A nanobody against a putative bacterial two-component regulator

The target was a putative two-component transcriptional regulator from bacteria, or possibly one domain of it. The site comprised a strand near its N terminus, the adjoining loops and a few helical residues alongside. Every structure and binding effect described here was predicted by a model, and none is an experimental finding.

Target sequence: MGGVVFDTRHGRATVDGVPVDLTSQEVAVLSYLIHNTGRLISRTELSEHIYEYDGDRDSNTIAVFINRLRKKLGPDLIQTVRGRGYMIDAA

Starting nanobody: EVQLQASGGGFVQPGGSLRLSCAASGYTLSTYSVGWFRQAPGKEREFVSAIDRRSPSTTYYADSVKGRFTISRDNSKNTVYLQMNSLRAEDTATYYCAPLKINPSTRLFIVGAYWGQGTQVTVSS

The two are predicted to dock like this:
Amino acid sequence: MGGVVFDTRHGRATVDGVPVDLTSQEVAVLSYLIHNTGRLISRTELSEHIYEYDGDRDSNTIAVFINRLRKKLGPDLIQTVRGRGYMIDAA
Amino acid sequence: EVQLQASGGGFVQPGGSLRLSCAASGYTLSTYSVGWFRQAPGKEREFVSAIDRRSPSTTYYADSVKGRFTISRDNSKNTVYLQMNSLRAEDTATYYCAPLKINPSTRLFIVGAYWGQGTQVTVSS
Repeated sequence: MGGVVFDTRHGRATVDGVPVDLTSQEVAVLSYLIHNTGRLISRTELSEHIYEYDGDRDSNTIAVFINRLRKKLGPDLIQTVRGRGYMIDAA
Repeated sequence: EVQLQASGGGFVQPGGSLRLSCAASGYTLSTYSVGWFRQAPGKEREFVSAIDRRSPSTTYYADSVKGRFTISRDNSKNTVYLQMNSLRAEDTATYYCAPLKINPSTRLFIVGAYWGQGTQVTVSS
């Protein structure tokens, strides 16, 4: 099977049946996008969600996590709308 | 939260066949996409097969089982089946079924299930 399986309760992913090692920040970004499929999420909104307890709101860090997720999970999962943010298409 | 119960496991020789069943008490399975997963001792749980709630002909298989396993749904019995043919030692695992969400455009499968106990399949000579 060519695809991504994500277990929302355990924050674990497989690609083509093979487990993929995600950091806690990558899980947080991915999980937020998955719980908001079909909605465009700005870098600011993602940063506030990821760092609400730490206060770091640098949107450049979000782009790094998105790039890492794309390398690990495939380029087509997360959509970028230039200048606006990120989205996973609704099923 | 919907919990599905897998049954029908057992001991079988290599090359043999088994049919697993997936059922829920008090829930109509035809309203859910259903996935089969398996876990061998010391390994991560892995995807085996899924059937889409919207069409019984829309099915998905892990490459390791494609051509040997067939998932199906019988709405009159409120049951999803996994027919396993040409079994191999590497198919030995505890098998689970769970509801899932399927995004076919990205091939994303989302599972948030309580996994239950599963059913053991052992393939050994």

Numbering is sequential along each chain and follows no antibody scheme. At the start, the binder's CDR3 lay along the target strand, with R107, F109 and V111 making backbone hydrogen bonds to target V4, F6 and T8. Binder T106, L108 and I110 covered a hydrophobic patch formed by target V4, I34 and L77.

The first step changed T to Y at position 106 and L to F at position 108, both in CDR3, and was computed to be favorable. The old residues had rested against target L77, with L108 also reaching V4 and I34. Now the pose shifted and the strand pairing slipped by one residue: Y106 paired with target V4, while F108 paired with V4 and F6 and leaned on V5. This put binder F109 on the hydrophobic patch. Binder K101 gained hydrogen bonds to target I34 and T37, although some framework contacts went. The new register may explain the gain, but neither mutation was tested separately. Both were carried forward.

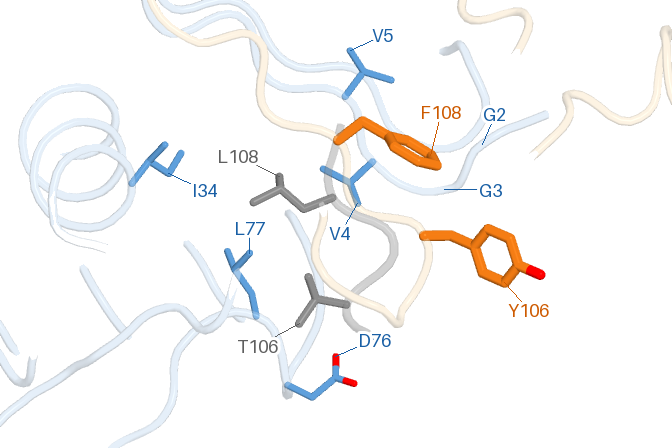
T106Y and L108F, with old side chains in gray, new ones in orange and target residues, including V4, V5, I34 and L77, in blue. In every panel, a dashed line is a polar contact in that particular model; only those that persist from model to model count as bonds in the text.

Next, R to M at position 54, in CDR2, made the nanobody far less likely to bind, by the model, than the best design so far. The arginine had only grazed target A91, yet the variant could not be placed reliably. Losing a positive charge near an acidic target might matter, but the contacts do not explain so large an effect.

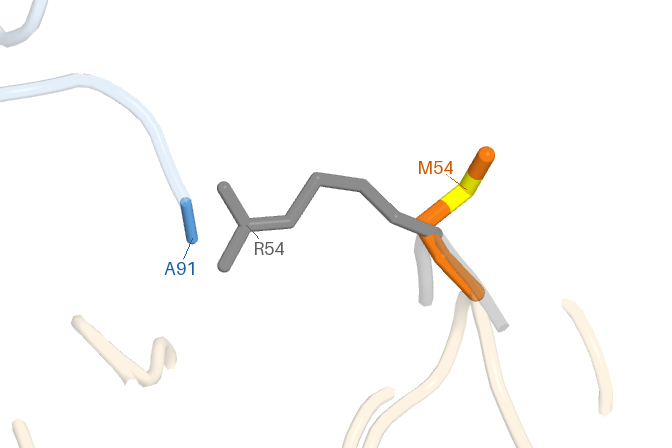
R54M beside target A91.

Combining R to N at position 54 with F to W at position 109 was computed to be strongly unfavorable. F109 had sat among target F6, I34, L77 and A90, and no dependable pose emerged for the variant. An indole may be too large there, although replacing R54 had already been costly by itself.

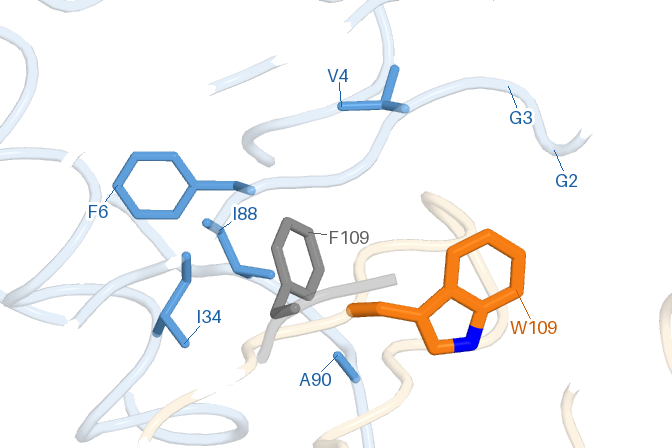
F109W, overlaid on the earlier design's pose, with target F6, I34, I88 and A90.

The fourth step introduced S to R at position 33 in CDR1, R to K at position 107 and I to P at position 110. By the model, binding became much less likely, and the complex was left undefined. S33 had hydrogen-bonded to the backbone of target A91, R107 had formed a salt bridge with target D76, and I110 had paired with target F6 and T8. Proline lacks the amide hydrogen that such pairing needs, which makes it a plausible but unproven cause.

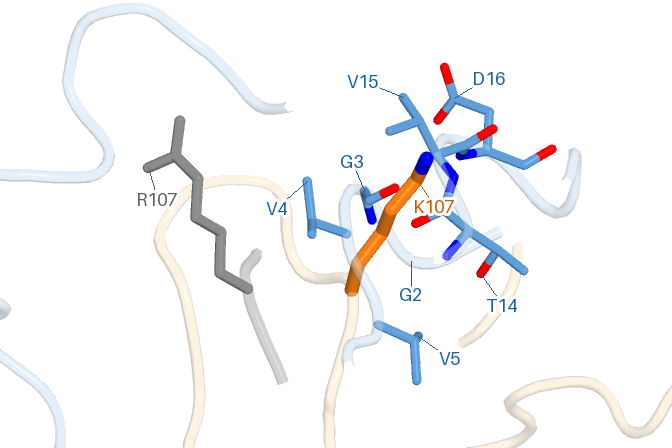
R107K, superimposed on the earlier design's pose, with target V4, V5, T14 and D16.

I to L at position 102, S to T at position 105 and Y to T at position 114 were together computed to be highly unfavorable. The original residues had hydrogen-bonded to target A91, D76 and R9, respectively, I102 through its backbone. With no trustworthy structure for the variant, this step could not show which mutation mattered.

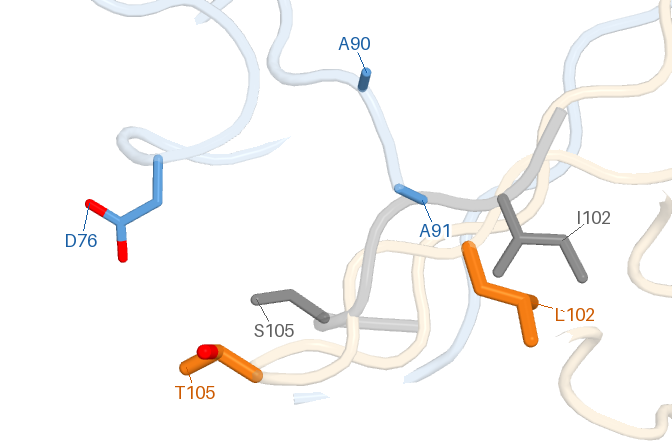
I102L and S105T near target D76, A90 and A91.

With S to P at position 105 alone, the nanobody was more likely to bind, by the model. The serine's hydrogen bond to target D76 disappeared, and proline made no persistent contact in its place. The benefit may therefore have been conformational, with proline restraining the loop just ahead of the paired strand. The mutation was kept.

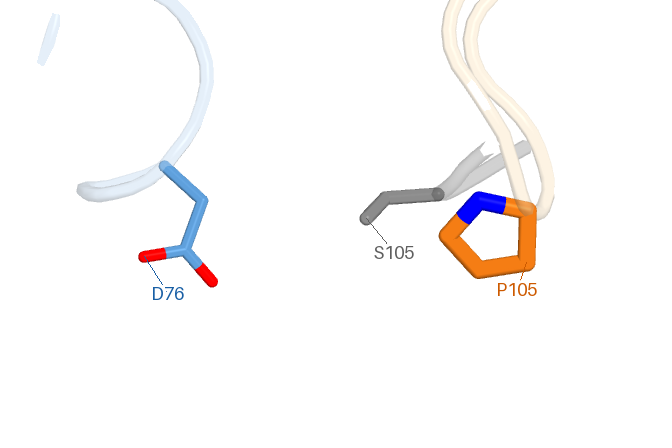
S105P beside target D76.

The seventh step made three CDR3 mutations, F to L at position 108, V to I at position 111 and G to D at position 112, and was computed to be favorable. L108 retained the backbone pairing with target V4 and F6 but packed against M1 and G2 instead of V5. Position 111 remained only lightly engaged. Whereas G112 had merely brushed target T8, D112 made backbone hydrogen bonds to T8 and R9 and further hydrogen bonds to T8 and H35, whose hydroxyl and imidazole suit a carboxylate. Binder F47, Y60 and I102 also gathered around target M1, while CDR1 and CDR2 lost contacts with A91. The aspartate is an attractive explanation, though it was not isolated. All three mutations entered the best design so far.

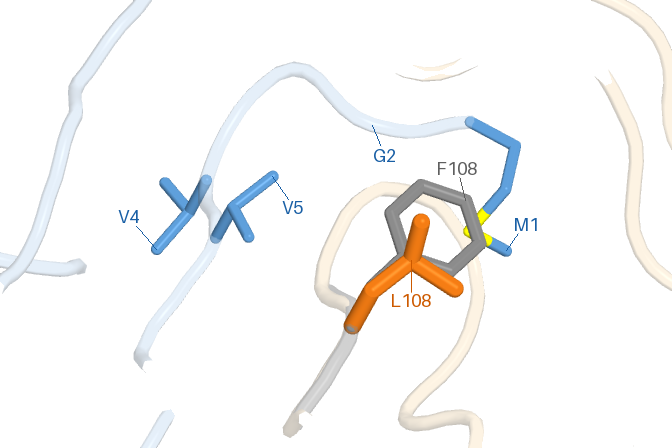
F108L with target M1, G2, V4 and V5.

On that background, Y to T at position 106, L to I at position 108 and A to D at position 113 made binding far less likely, by the model. Y106 had made backbone hydrogen bonds with target G2, G3 and V4 and another bond to D76, whereas T106 only skimmed D76. In a shifted pose, I108 touched target V4 and L77 without the leucine's strand pairing. D113 did form a salt bridge with target R9, apparently too little to compensate.

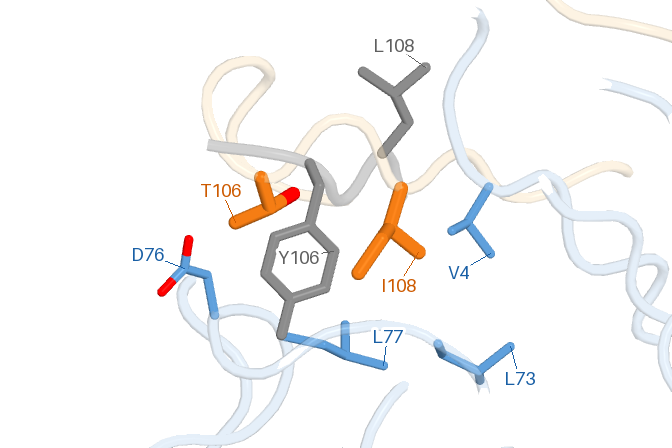
Y106T and L108I, with the old binder overlaid on the new pose, near target V4, L73, D76 and L77.

Y to T at position 106 and A to D at position 113 then came with F to E at position 109, a combination computed to be very unfavorable. No reliable pose was found. F109 had nestled against target I34, L77 and I88, where burying a carboxylate should be expensive, but the other two mutations had already featured in a large loss.

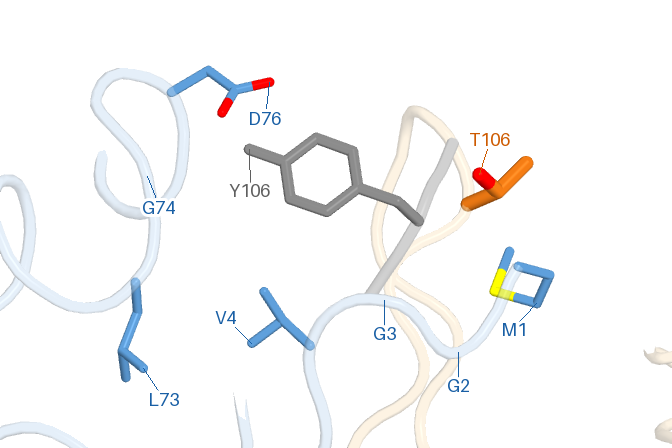
Y106T, laid onto the earlier design's pose, with target G2, G3, V4 and D76.

The tenth step, Y to F at position 106, left the design less likely to bind, by the model. Phenylalanine kept the backbone pairing with target V4 and touched M1, but lost the hydrogen bonds to G2, G3 and D76. Neighboring binder R107 also lost its bond to the backbone of target L73. Since only a hydroxyl was removed, that group probably helped position this stretch of loop through D76.

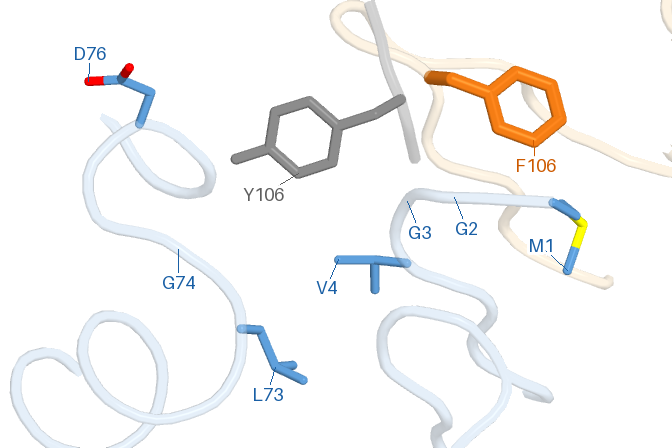
Y106F among target M1, G2, G3, V4, L73 and D76.

Mutating I to G at position 102, Y to T at position 106 and A to G at position 113 was computed to be strongly unfavorable. The original residues had engaged target M1, the G2 to V4 backbone and R9, respectively, and the variant had no convincing placement. Two glycines could have loosened the loop, on top of losing the tyrosine.

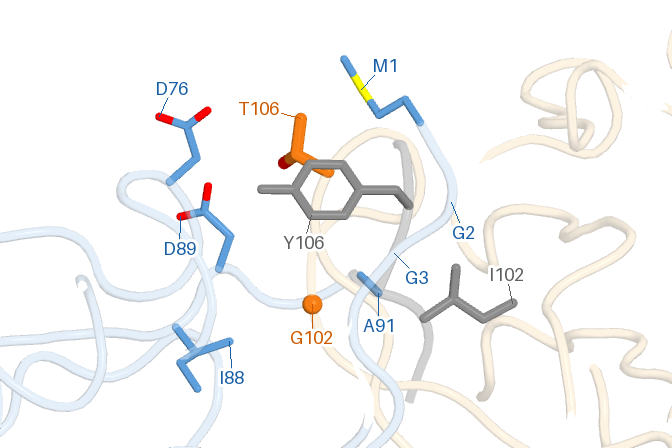
I102G and Y106T with target M1, G2, G3, D76 and A91.

A to Q at position 113, by itself, made the nanobody much less likely to bind, by the model. The alanine's backbone had hydrogen-bonded to target R9, which glutamine hardly contacted. The pose moved, and binder K101 lost its bonds to target I34 and T37. A small side chain here may let the backbone approach R9 without displacing the rest of the loop.

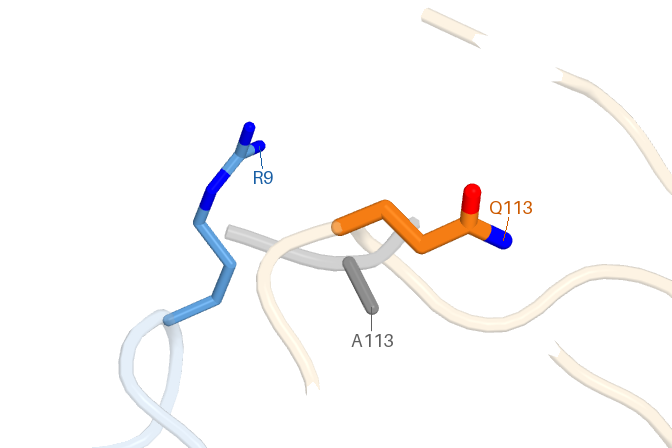
A113Q beside target R9.

The pair I to V at position 102 and I to Y at position 110 was computed to be highly unfavorable. I102 had touched target M1, and I110 had lain across target V5 and D7 while pairing with the strand. Tyrosine might crowd that spot and valine might fall short of M1, but there was no credible pose against which to check either idea.

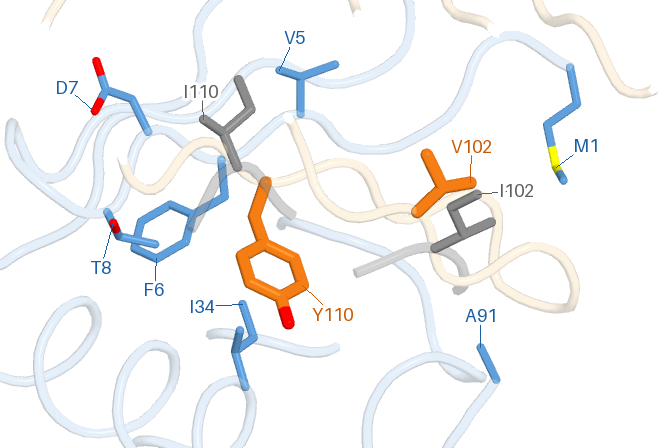
I102V and I110Y with target M1, V5, F6, D7 and T8.

Step fourteen combined R to K at position 107, I to L at position 110 and Y to F at position 114. The result was far less likely to bind, by the model. L110 reproduced the isoleucine's contacts. K107 still lay against target V4 and L77 but lost the salt bridge to D76 and the hydrogen bond to the L73 backbone. F114 stayed against target R9 without the tyrosine's hydrogen bond, and binder Y106 lost its bonds to target G2 and G3. The missing guanidinium and hydroxyl thus look more responsible than the leucine, though the mutations were not separated.

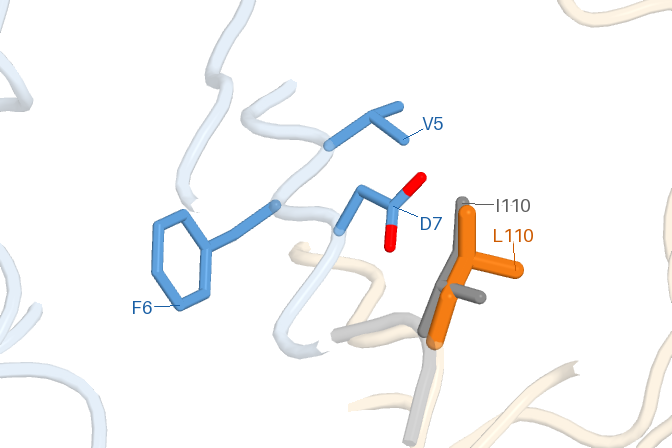
I110L against target V5, F6 and D7.

P to M at position 104, D to Q at position 112 and Y to E at position 114 were computed to be very unfavorable as a set. Position 104 had little target contact before or after. Q112 kept a backbone bond to target R9 but gave up the hydrogen bonds to T8 and H35. E114 formed a salt bridge with R9, yet the pose shifted and binder K101 lost its hydrogen bonds. Once again, pairing a charge with R9 did not rescue a rearranged interface.

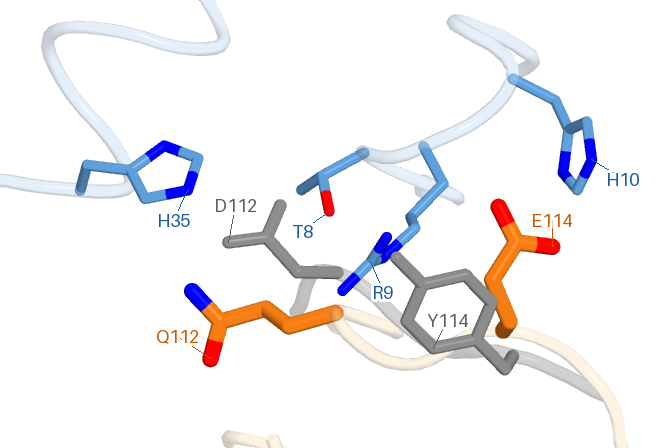
D112Q and Y114E with target T8, R9, H10 and H35.

After N to S at position 103, F to P at position 109 and A to T at position 113, binding was much less likely, by the model. The variant's pose was uncertain. N103 had made only glancing contacts, so likelier causes were the proline, which removed the ring lying on target I34, L77 and I88 and could distort the strand, and the added bulk at position 113.

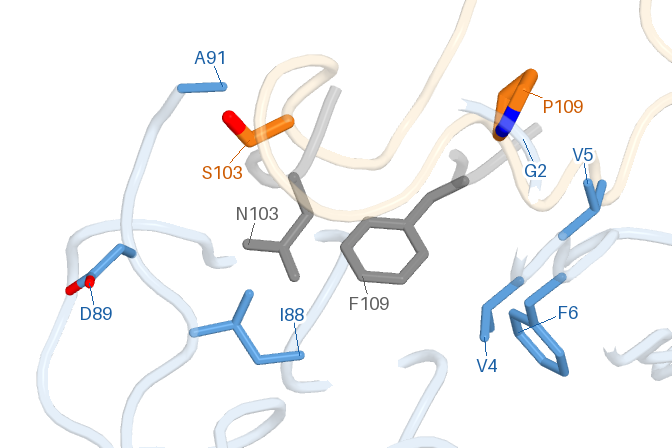
N103S and F109P, overlaid on the earlier design's pose, with target V4, F6, I88 and D89.

I to L at position 102, this time alone, was computed to be strongly unfavorable. Isoleucine had packed against target M1, whereas leucine found no lasting contact. The pose shifted, binder F47 also left M1, and K101 lost its bonds to target I34 and T37. The two side chains are isomers, so isoleucine's particular shape seems to have mattered. This mutation may also have contributed to the loss in the fifth step, although the background differed.

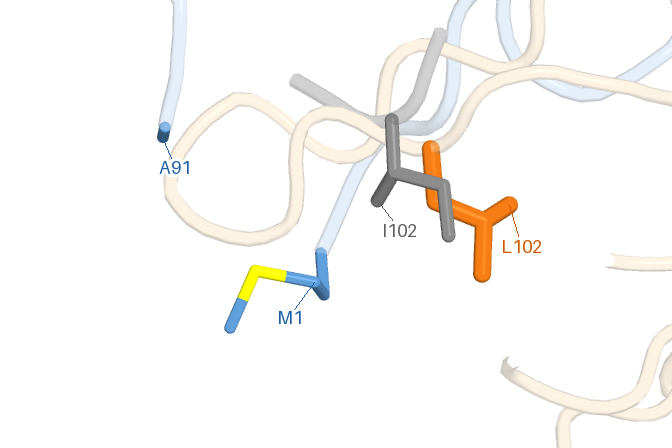
I102L with target M1 and A91.

The best design overall came from the seventh step. It had a confidently predicted interface and was far more likely to bind than the starting nanobody, by the model. It carried S105P, T106Y, V111I and G112D, with position 108 back at its original leucine.

Final nanobody: EVQLQASGGGFVQPGGSLRLSCAASGYTLSTYSVGWFRQAPGKEREFVSAIDRRSPSTTYYADSVKGRFTISRDNSKNTVYLQMNSLRAEDTATYYCAPLKINPPYRLFIIDAYWGQGTQVTVSS

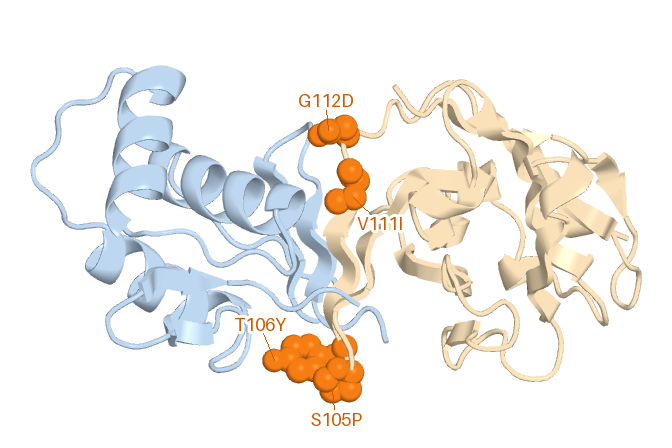
The final complex, with the target in pale blue, the binder in pale orange and side chains that differ from the start as orange spheres.

For this target, the predictions favored a CDR3 that paired with the N-terminal strand through the backbone of binder positions 106, 108 and 110, occupied by tyrosine, leucine and isoleucine. Single mutations supported proline at 105, the tyrosine hydroxyl at 106 for target D76, isoleucine at 102 against target M1, a small alanine at 113 near target R9 and, for unclear reasons, arginine at 54. Contacts and combined mutations pointed, less firmly, to arginine at 107 for target D76 and L73, phenylalanine at 109 on the hydrophobic patch, aspartate at 112 for target T8 and H35, and tyrosine at 114 against R9. The predictions argued against proline within the paired strand, charge or extra bulk at 109, and salt bridges to R9 gained at the expense of the pose. Even conservative substitutions were disfavored when they cost hydrogen bonds at either end of the strand or loosened the packing around target M1.